# A minibinder against ribosomal protein uS11

A tryptophan sits on a β-strand of the target, offering a binder a broad ring for nonpolar side chains and an NH for hydrogen bonding. The target is small ribosomal subunit protein uS11 from a Patescibacteria bacterium, and the binder is a helical protein of 73 residues. All structures and binding outcomes here are predicted by computation, and none is measured.

Target sequence: MSPISKSKPSTTKITRTIPRGRIYITATFNNTIVSITDEKGNVVCWSSTGGSGFSGSRKSSPYAATVTVENAINKAKAYGMHEMELFLKGPGPGRDAALRVLRAQKIHVPMIADLTPVPHNGTKPRKQKHNR

Starting binder: SAQARLERNIRGIEEDFRQAEEAIPLSEEMKRALRRKFRGFIRELRRSGEATMDLFNAFMEEALDEVIEASNQ

Co-folded model of the target and the binder:
């Protein structure tokens, strides 16, 4: 007896392969937010400490940051992503967690950029002296 | 009071939403769609009288996935 059902299965929307992308980590004191994009900057998936099951003061822990990064990377690996440019923002524990998890997951990181907001990002250069 | 606690929780959720919107590289069209979904979510929190971070995180997971998927089509 062969199955006659051709009903389309309920599947995830992961039908395309994105071998390389970018990972953006914003590590605040209250939250770690991870977003993963393709090479053009289009967001593919994301994770946060709250979305990873942490609440209250536990959202700021190094462990919560680690879980959050792992969750985002696991979503990205479903797209076949094995290489990510790393963009870091903020002083929170998500910074070190990102580096550890990326190494442990064997994700190739060809570039690391620190986007932590400093005065020159939206203000005058940080040199305050003028030559007259 | 319960109403004051509700509004305090909503303000915290609104702040977390702004942080997420700023942290995730969304297009202006995606931000507009996400904000529309968020306004509906806030109305539901006020109607129910319960605002928790768990509810917000569930909303964000679903809403962002929807907006991202629509953008990636």
């Amino acid at each position: 007896m062969s199955p006659i059902s051709k009903s389309k299965p309920s599947t995830t929307k992961i039908t395309r392969t994105i071998p390389r992308g970018r990972i953006y980590i914003t590590a605040t004191f209250n939250n770690t937010i991870v977003s993963i994009t393709d090479e053009k900057g289009n967001v593919v998936c994301w994770s946060s400490t709250g979305g990873s099951g942490f609440s209250g003061s536990r959202k700021s822990s190094p462990y919560a940051a680690t879980v959050t990064v792992e969750n985002a990377i696991n979503k990205a690996k479903a797209y076949g992503m094995h290489e990510m440019e790393l963009f870091l923002k903020g002083p929170g524990p998500g910074r070190d967690a990102a580096l550890r998890v990326l190494r442990a997951q064997k994700i190739h990181v060809p570039m690391i950029a620190d986007l932590t907001p400093v005065p020159h990002n939206g203000t005058k250069p940080r040199k305050q002296k003028h030559n007259r | 009071s319960a109403q004051a606690r509700l509004e305090r929780n909503i303000r915290g959720i609104e702040e977390d939403f702004r942080q997420a919107e700023e942290a995730i590289p969304l297009s202006e069209e995606m931000k507009r769609a996400l904000r529309r979904k968020f306004r509906g979510f806030i109305r539901e929190l006020r109607r129910s009288g319960e605002a928790t971070m768990d509810l917000f995180n569930a909303f964000m997971e679903e809403a962002l996935d929807e907006v991202i998927e629509a953008s990636n089509q």

The tryptophan is target W46. Binder helix 1, the loop after it and helix 3 face the surrounding strands and loops. Each step mutates the best design so far, called the template, and is compared with it.

## Helix 1, the loop and the target's strands

Note on step 1, D16G+I24T+E69N: predicted binding goes down. In the template, binder D16 in helix 1 forms a salt bridge with target K59, and loop residue I24 rests against target I33, S35, V43 and W46. Binder E69 in helix 3 has no steady partner. The variant cannot be placed reliably on the target. Glycine may loosen the helix, and threonine offers the strands less nonpolar surface.

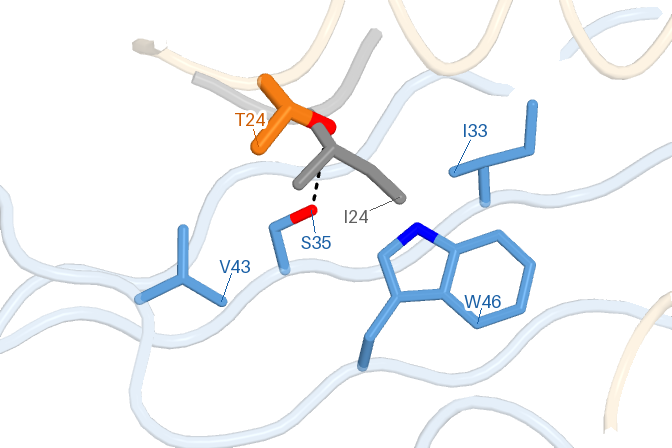
I24T beside target I33, S35, V43 and W46, with the old side chain in gray, the new one in orange and target residues in blue. In every panel, a dashed line is a polar contact in that particular model; the text counts only contacts that most of the models share.

The thing to know about step 2, Q19G+A20M+I68Y, is that it weakens the predicted interaction. Binder Q19 and A20 in helix 1 only graze target I33, while I68 in helix 3 lies against target V43. No trustworthy complex emerges, so helix destabilization by glycine and crowding by tyrosine are only possibilities.

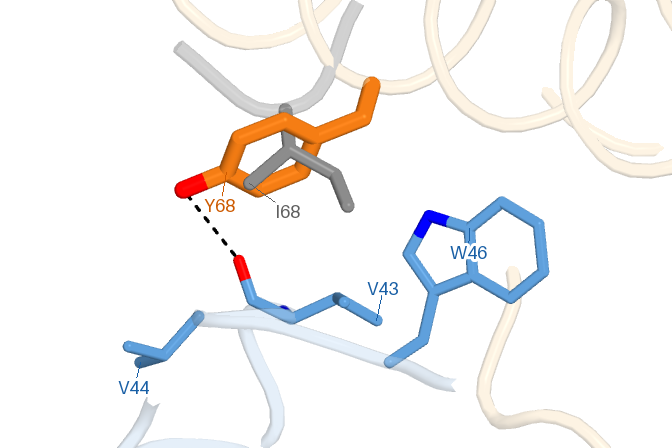
I68Y with target V43, V44 and W46.

For step 3, A20I+L64F+I68V, the predicted effect on binding is about neutral. Binder I20 now reaches target I33 and W46, and F64 adds target V43 to the leucine's contact with W46, but the smaller V68 nearly loses V43. The binder shifts, gaining a hydrogen bond from its Q19 to target N31 while its P25 leaves target Y24. Gains and losses may cancel, and the template stays.

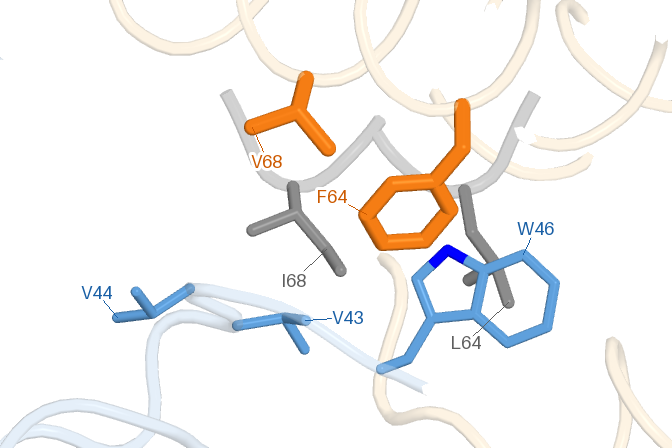
L64F+I68V with target V43, V44 and W46.

Per the model, A23M+I24M+I68Y in step 4 impairs recognition of the target. Binder A23 fits against target T26 and I33, next to I24, and longer methionines may overfill that space. The variant's placement is uncertain. I68Y has now appeared in two setbacks, though never alone.

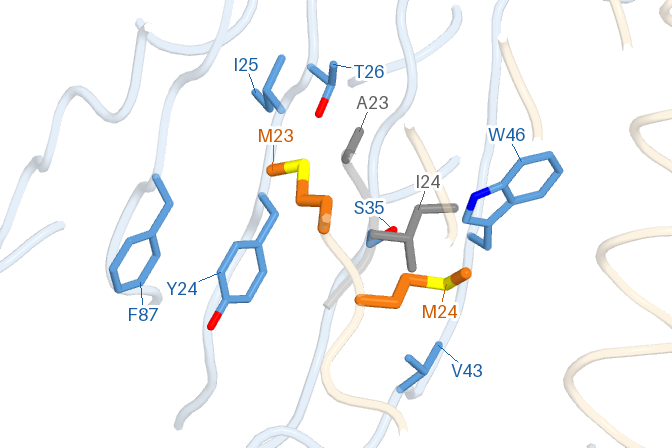
A23M+I24M near target Y24, T26, S35, V43 and W46.

Swap in P25N+L26V+L64I at step 5 and the design is predicted to be a weaker binder. In the template's loop, P25 lies against target Y24 and V43, and L26 brushes V43; in helix 3, L64 meets target W46. There is no dependable structure to inspect, but asparagine gives up both proline's rigidity and its nonpolar ring.

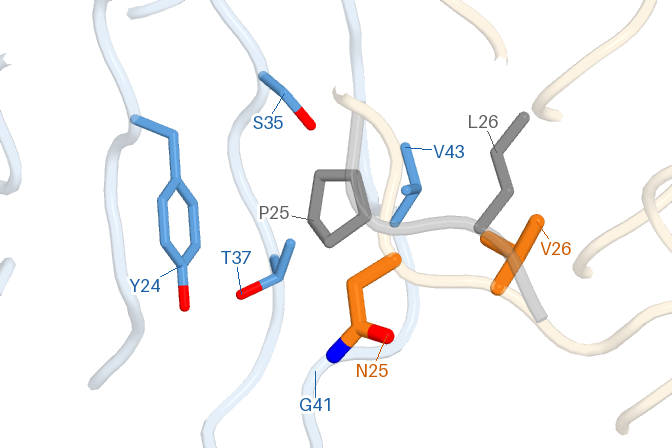
P25N+L26V near target Y24, T37, G41 and V43.

## Positions 16 and 64, the target's loops and W46

In this binder, D16F (step 6) reduces predicted binding. Phenylalanine cannot keep the salt bridge to target K59, and the variant finds no well-defined position. The mutation acts alone, so it is unfavorable in the starting sequence, although the cause is unclear.

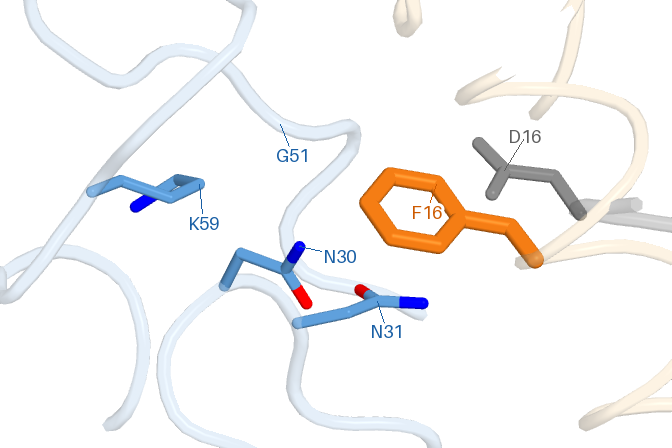
D16F with target N30, N31, G51 and K59.

Note on step 7, L64M: predicted binding goes up. Methionine lies against target W46 as leucine does, while binder I24 loses touch with target S35. The flexible side chain may settle more easily on the ring, but the contacts do not explain the gain. L64M enters the template.

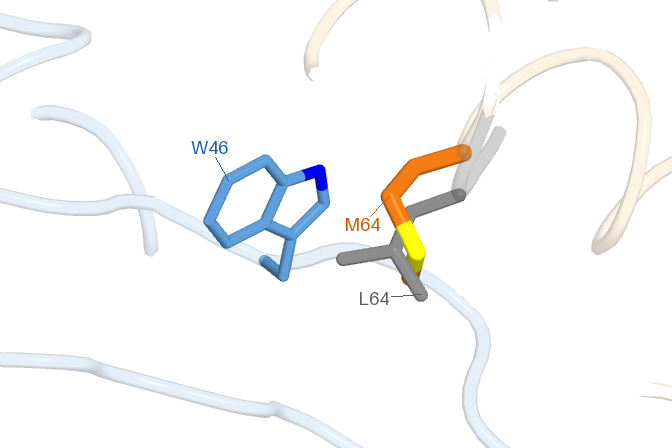
L64M with target W46.

The thing to know about step 8, P25A+E61L+N72F, is that it greatly weakens the predicted interaction. Binder A25 loses target Y24 and hardly reaches V43. In helix 3, L61 trades a salt bridge with target K75 for contact with target W46 and G51, and F72 spreads over target R16, V44 and Y79. The added hydrophobic contact apparently fails to repay the losses.

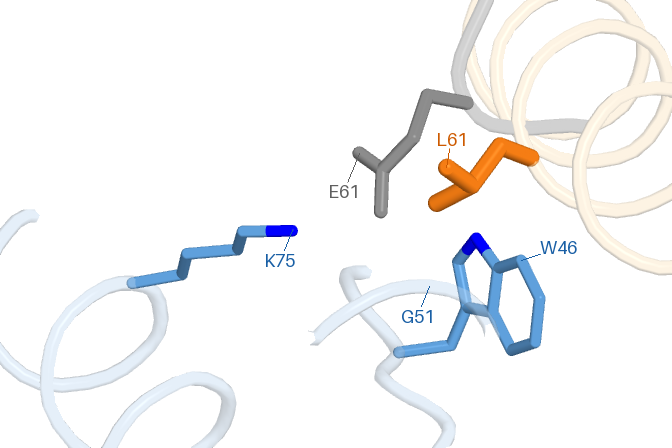
E61L with target W46, G51 and K75.

For step 9, E14R+D16F+E69Q, the predicted effect on binding is favorable. Binder F16 gives up the salt bridge to target K59 and lies on target N30, N31 and G51, where glycine leaves room for a ring. Binder position 14 has no steady contact before or after, and position 69 only skims target T11. Unlike in step 6, D16F comes with M64 and two further shifts toward positive charge, so context evidently matters. All three mutations join the template.

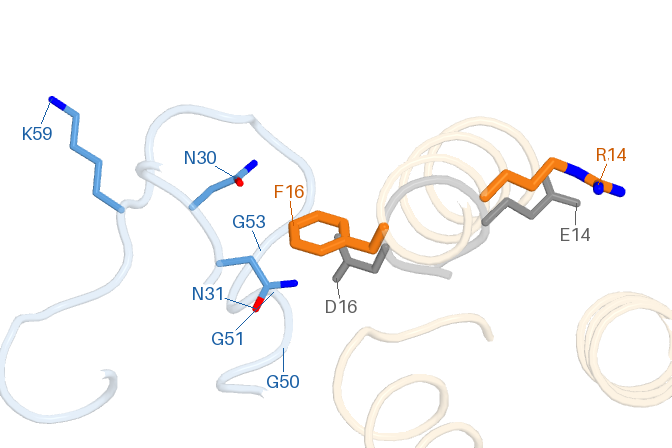
D16F+E14R near target N30, N31, G51 and K59.

Per the model, N9L+F16N in step 10 leaves recognition of the target about intact. In helix 1, N9 touches target F54 and F16 covers the target's loops, yet neither replacement holds a steady contact. The ring at position 16 therefore looks dispensable here. The template keeps N9 and F16.

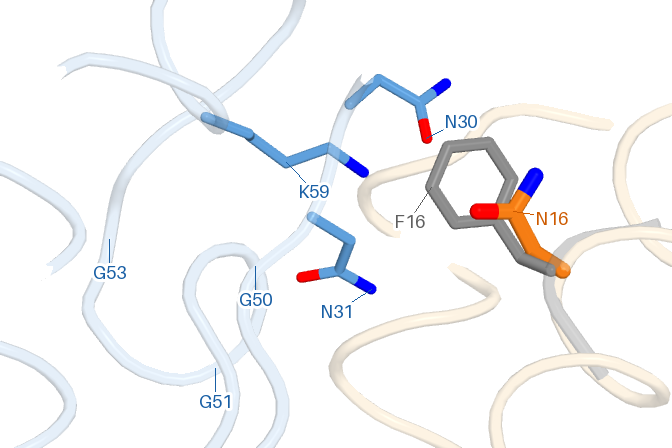
F16N near target N30, N31, G51 and K59.

Swap in M64L at step 11 and the design is predicted to be a much weaker binder. Both side chains lie on target W46, so the contacts again offer no explanation. This reversal agrees with step 7: in these backgrounds, methionine is preferred.

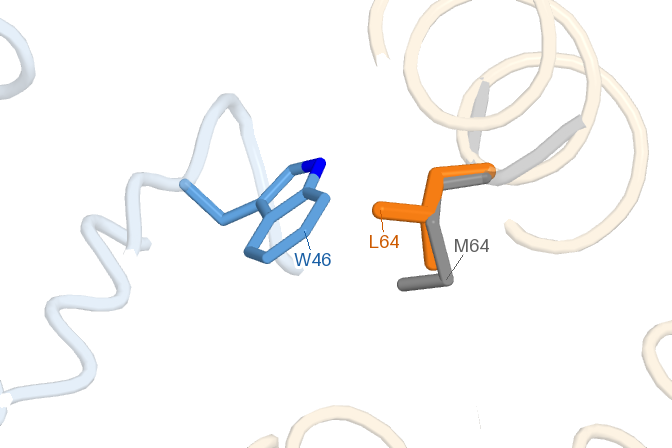
M64L with target W46, the old binder laid onto the new pose.

## Position 20 and its neighbors

In this binder, A20Y+M64L (step 12) boosts predicted binding. Where alanine barely reaches target I33, the tyrosine ring rests against target I33, W46 and S48, and the residue hydrogen bonds to target N31 and S48. Binder L64 keeps its contact with W46. Binder Q19 and D65 gain hydrogen bonds to target N31 and W46 respectively, while binder I24 moves from W46 to target S35 and binder M60 draws back from W46.

Step 11 tests M64L alone on the same template, so the credit goes to A20Y. Tyrosine plausibly suits a patch that mixes nonpolar surface with polar partners. Both mutations are carried forward.

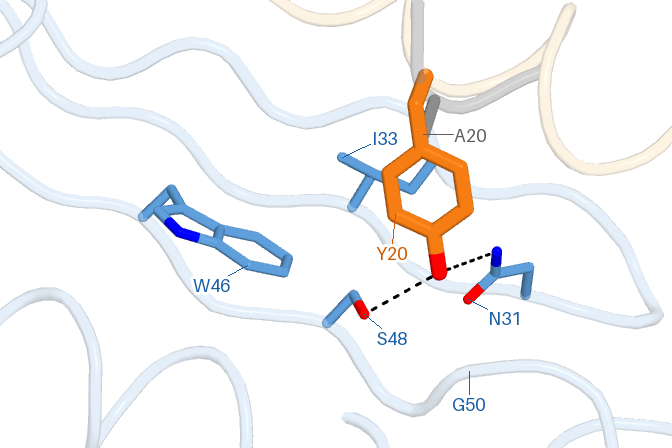
A20Y with target N31, I33, W46 and S48.

Note on step 13, F16M+E22R+I24V: predicted binding goes down sharply. Binder M16 only brushes target N30 and N31, and position 22 stays marginal to target K89, now with a like charge. The shorter V24 keeps target V43 but loses I33 and S35. Helix 1 also loses its hold on target F54 and the bond from Q19 to target N31. Given step 10, lost packing at position 24 is a likelier cause than the missing ring, but neither is isolated.

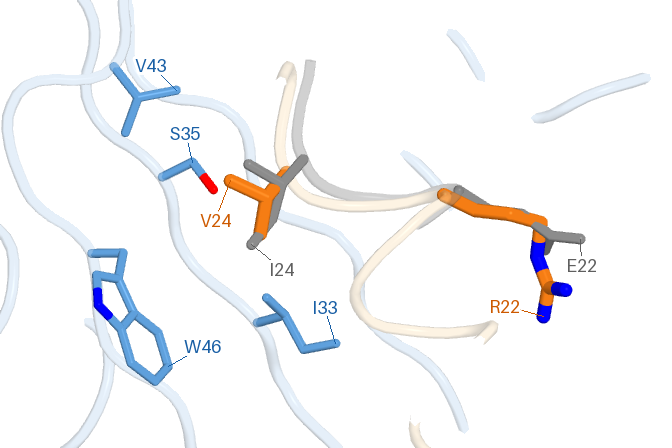
I24V+E22R near target I33, S35, V43 and W46.

## Helix 3 and the loop around target F54

The thing to know about step 14, M53R+M60K+I68R, is that it severely weakens the predicted interaction. In the template's helix 3, M53 lies along the target loop from G51 to F54, M60 grazes target W46, and I68 covers target V43, V44 and W46. The variant has no credible docked position. Long, charged side chains are probably costly to bury against these uncharged surfaces.

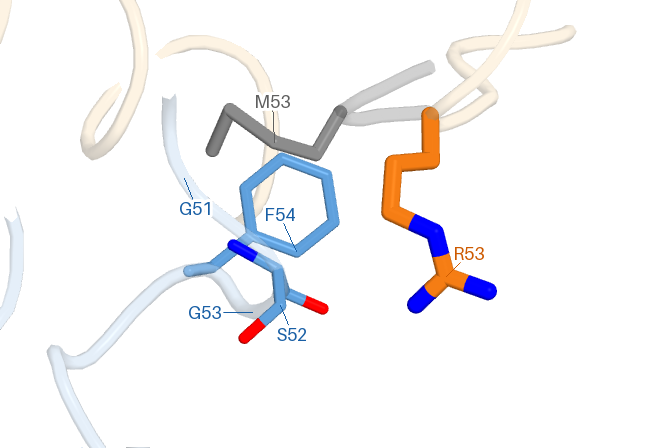
M53R with target G51, S52, G53 and F54, the variant laid onto the earlier design's pose.

For step 15, I13Q+E61H, the predicted effect on binding is strongly unfavorable. Binder H61 meets target W46 more fully than glutamate does, but polar Q13 loses isoleucine's contact with target F54. Binder N9, F16 and Q19 also lose contacts, with target F54, G51 and N31 respectively. This suggests that I13 helps seat helix 1, although the histidine may share the blame.

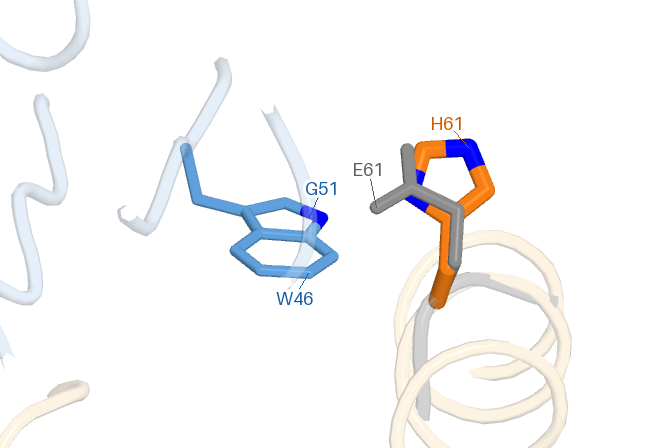
E61H with target W46 and G51, the old binder laid onto the new pose.

Per the model, G12I+M60V in step 16 leaves recognition of the target essentially unchanged. Binder I12 rests on target F54, which glycine scarcely reaches, and V60 remains as peripheral to target W46 as methionine is. Binder I24 regains W46. The extra packing brings no clear gain, and the template stays.

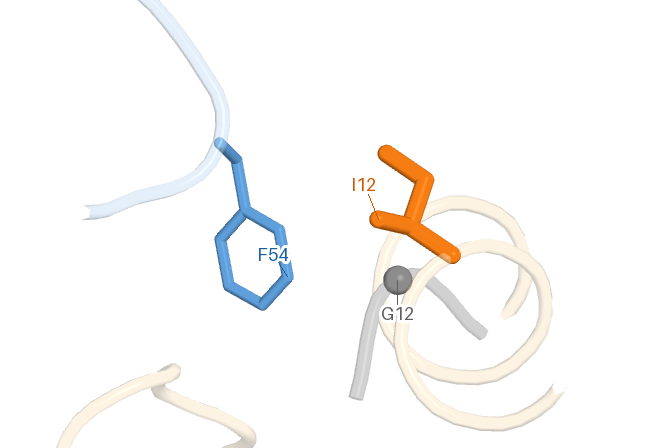
G12I with target F54.

Swap in N9Q+N72Y at step 17 and the design is predicted to be a weaker binder. Binder Y72 keeps asparagine's hydrogen bond to the backbone of target V43, and binder I24 regains target W46. However, Q9 loses target F54, as do binder I13 and M53. Since losing N9's contact is tolerated in step 10, the broader retreat from F54 is the more plausible cause.

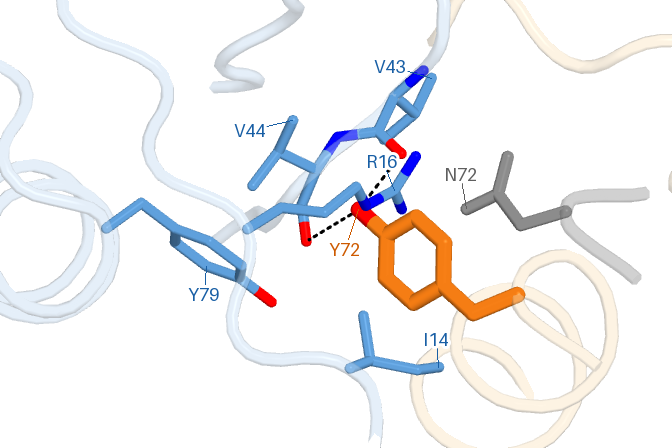
N72Y near target R16, V43, V44 and Y79.

## The whole interface

The best design comes from step 12 and carries E14R+D16F+A20Y+E69Q, with position 64 back at leucine. Its interface is modelled with confidence, and it is predicted to bind far better than the starting design.

Final binder: SAQARLERNIRGIREFFRQYEEAIPLSEEMKRALRRKFRGFIRELRRSGEATMDLFNAFMEEALDEVIQASNQ

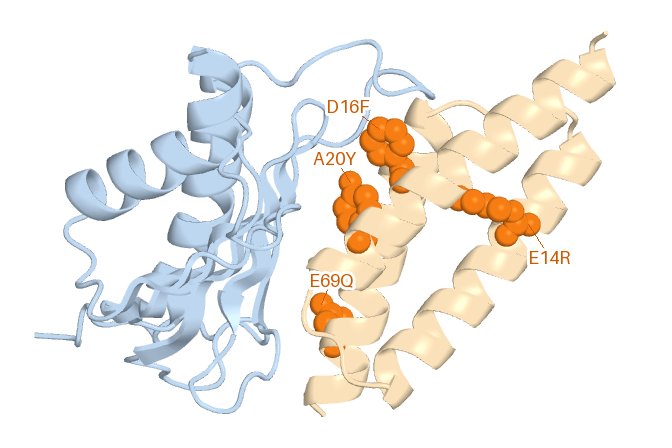
The final complex, with the target in pale blue, the binder in pale orange and side chains that differ from the start as orange spheres.

The predictions most clearly favor tyrosine at binder position 20, packing on target I33 and W46 while hydrogen bonding to target N31 and S48. Around it, they favor a nonpolar face on the strands: small A23, full-length I24, rigid P25, and L64 and I68 by target W46. Methionine is preferred at 64 without the tyrosine and is untested with it. Hydrophobic I13 and M53 hold target F54, while polar binder Q19, N57, D65 and N72 supply hydrogen bonds. Binder positions 12, 16 and 60 appear more tolerant, though position 16 depends on context.

The predictions disfavor charging the nonpolar face of helix 3, replacing binder I24 or P25, putting large rings at 68 or 72, and loosening the hold on target F54. These warnings come from combined mutations, so they are less certain than the case for tyrosine at position 20.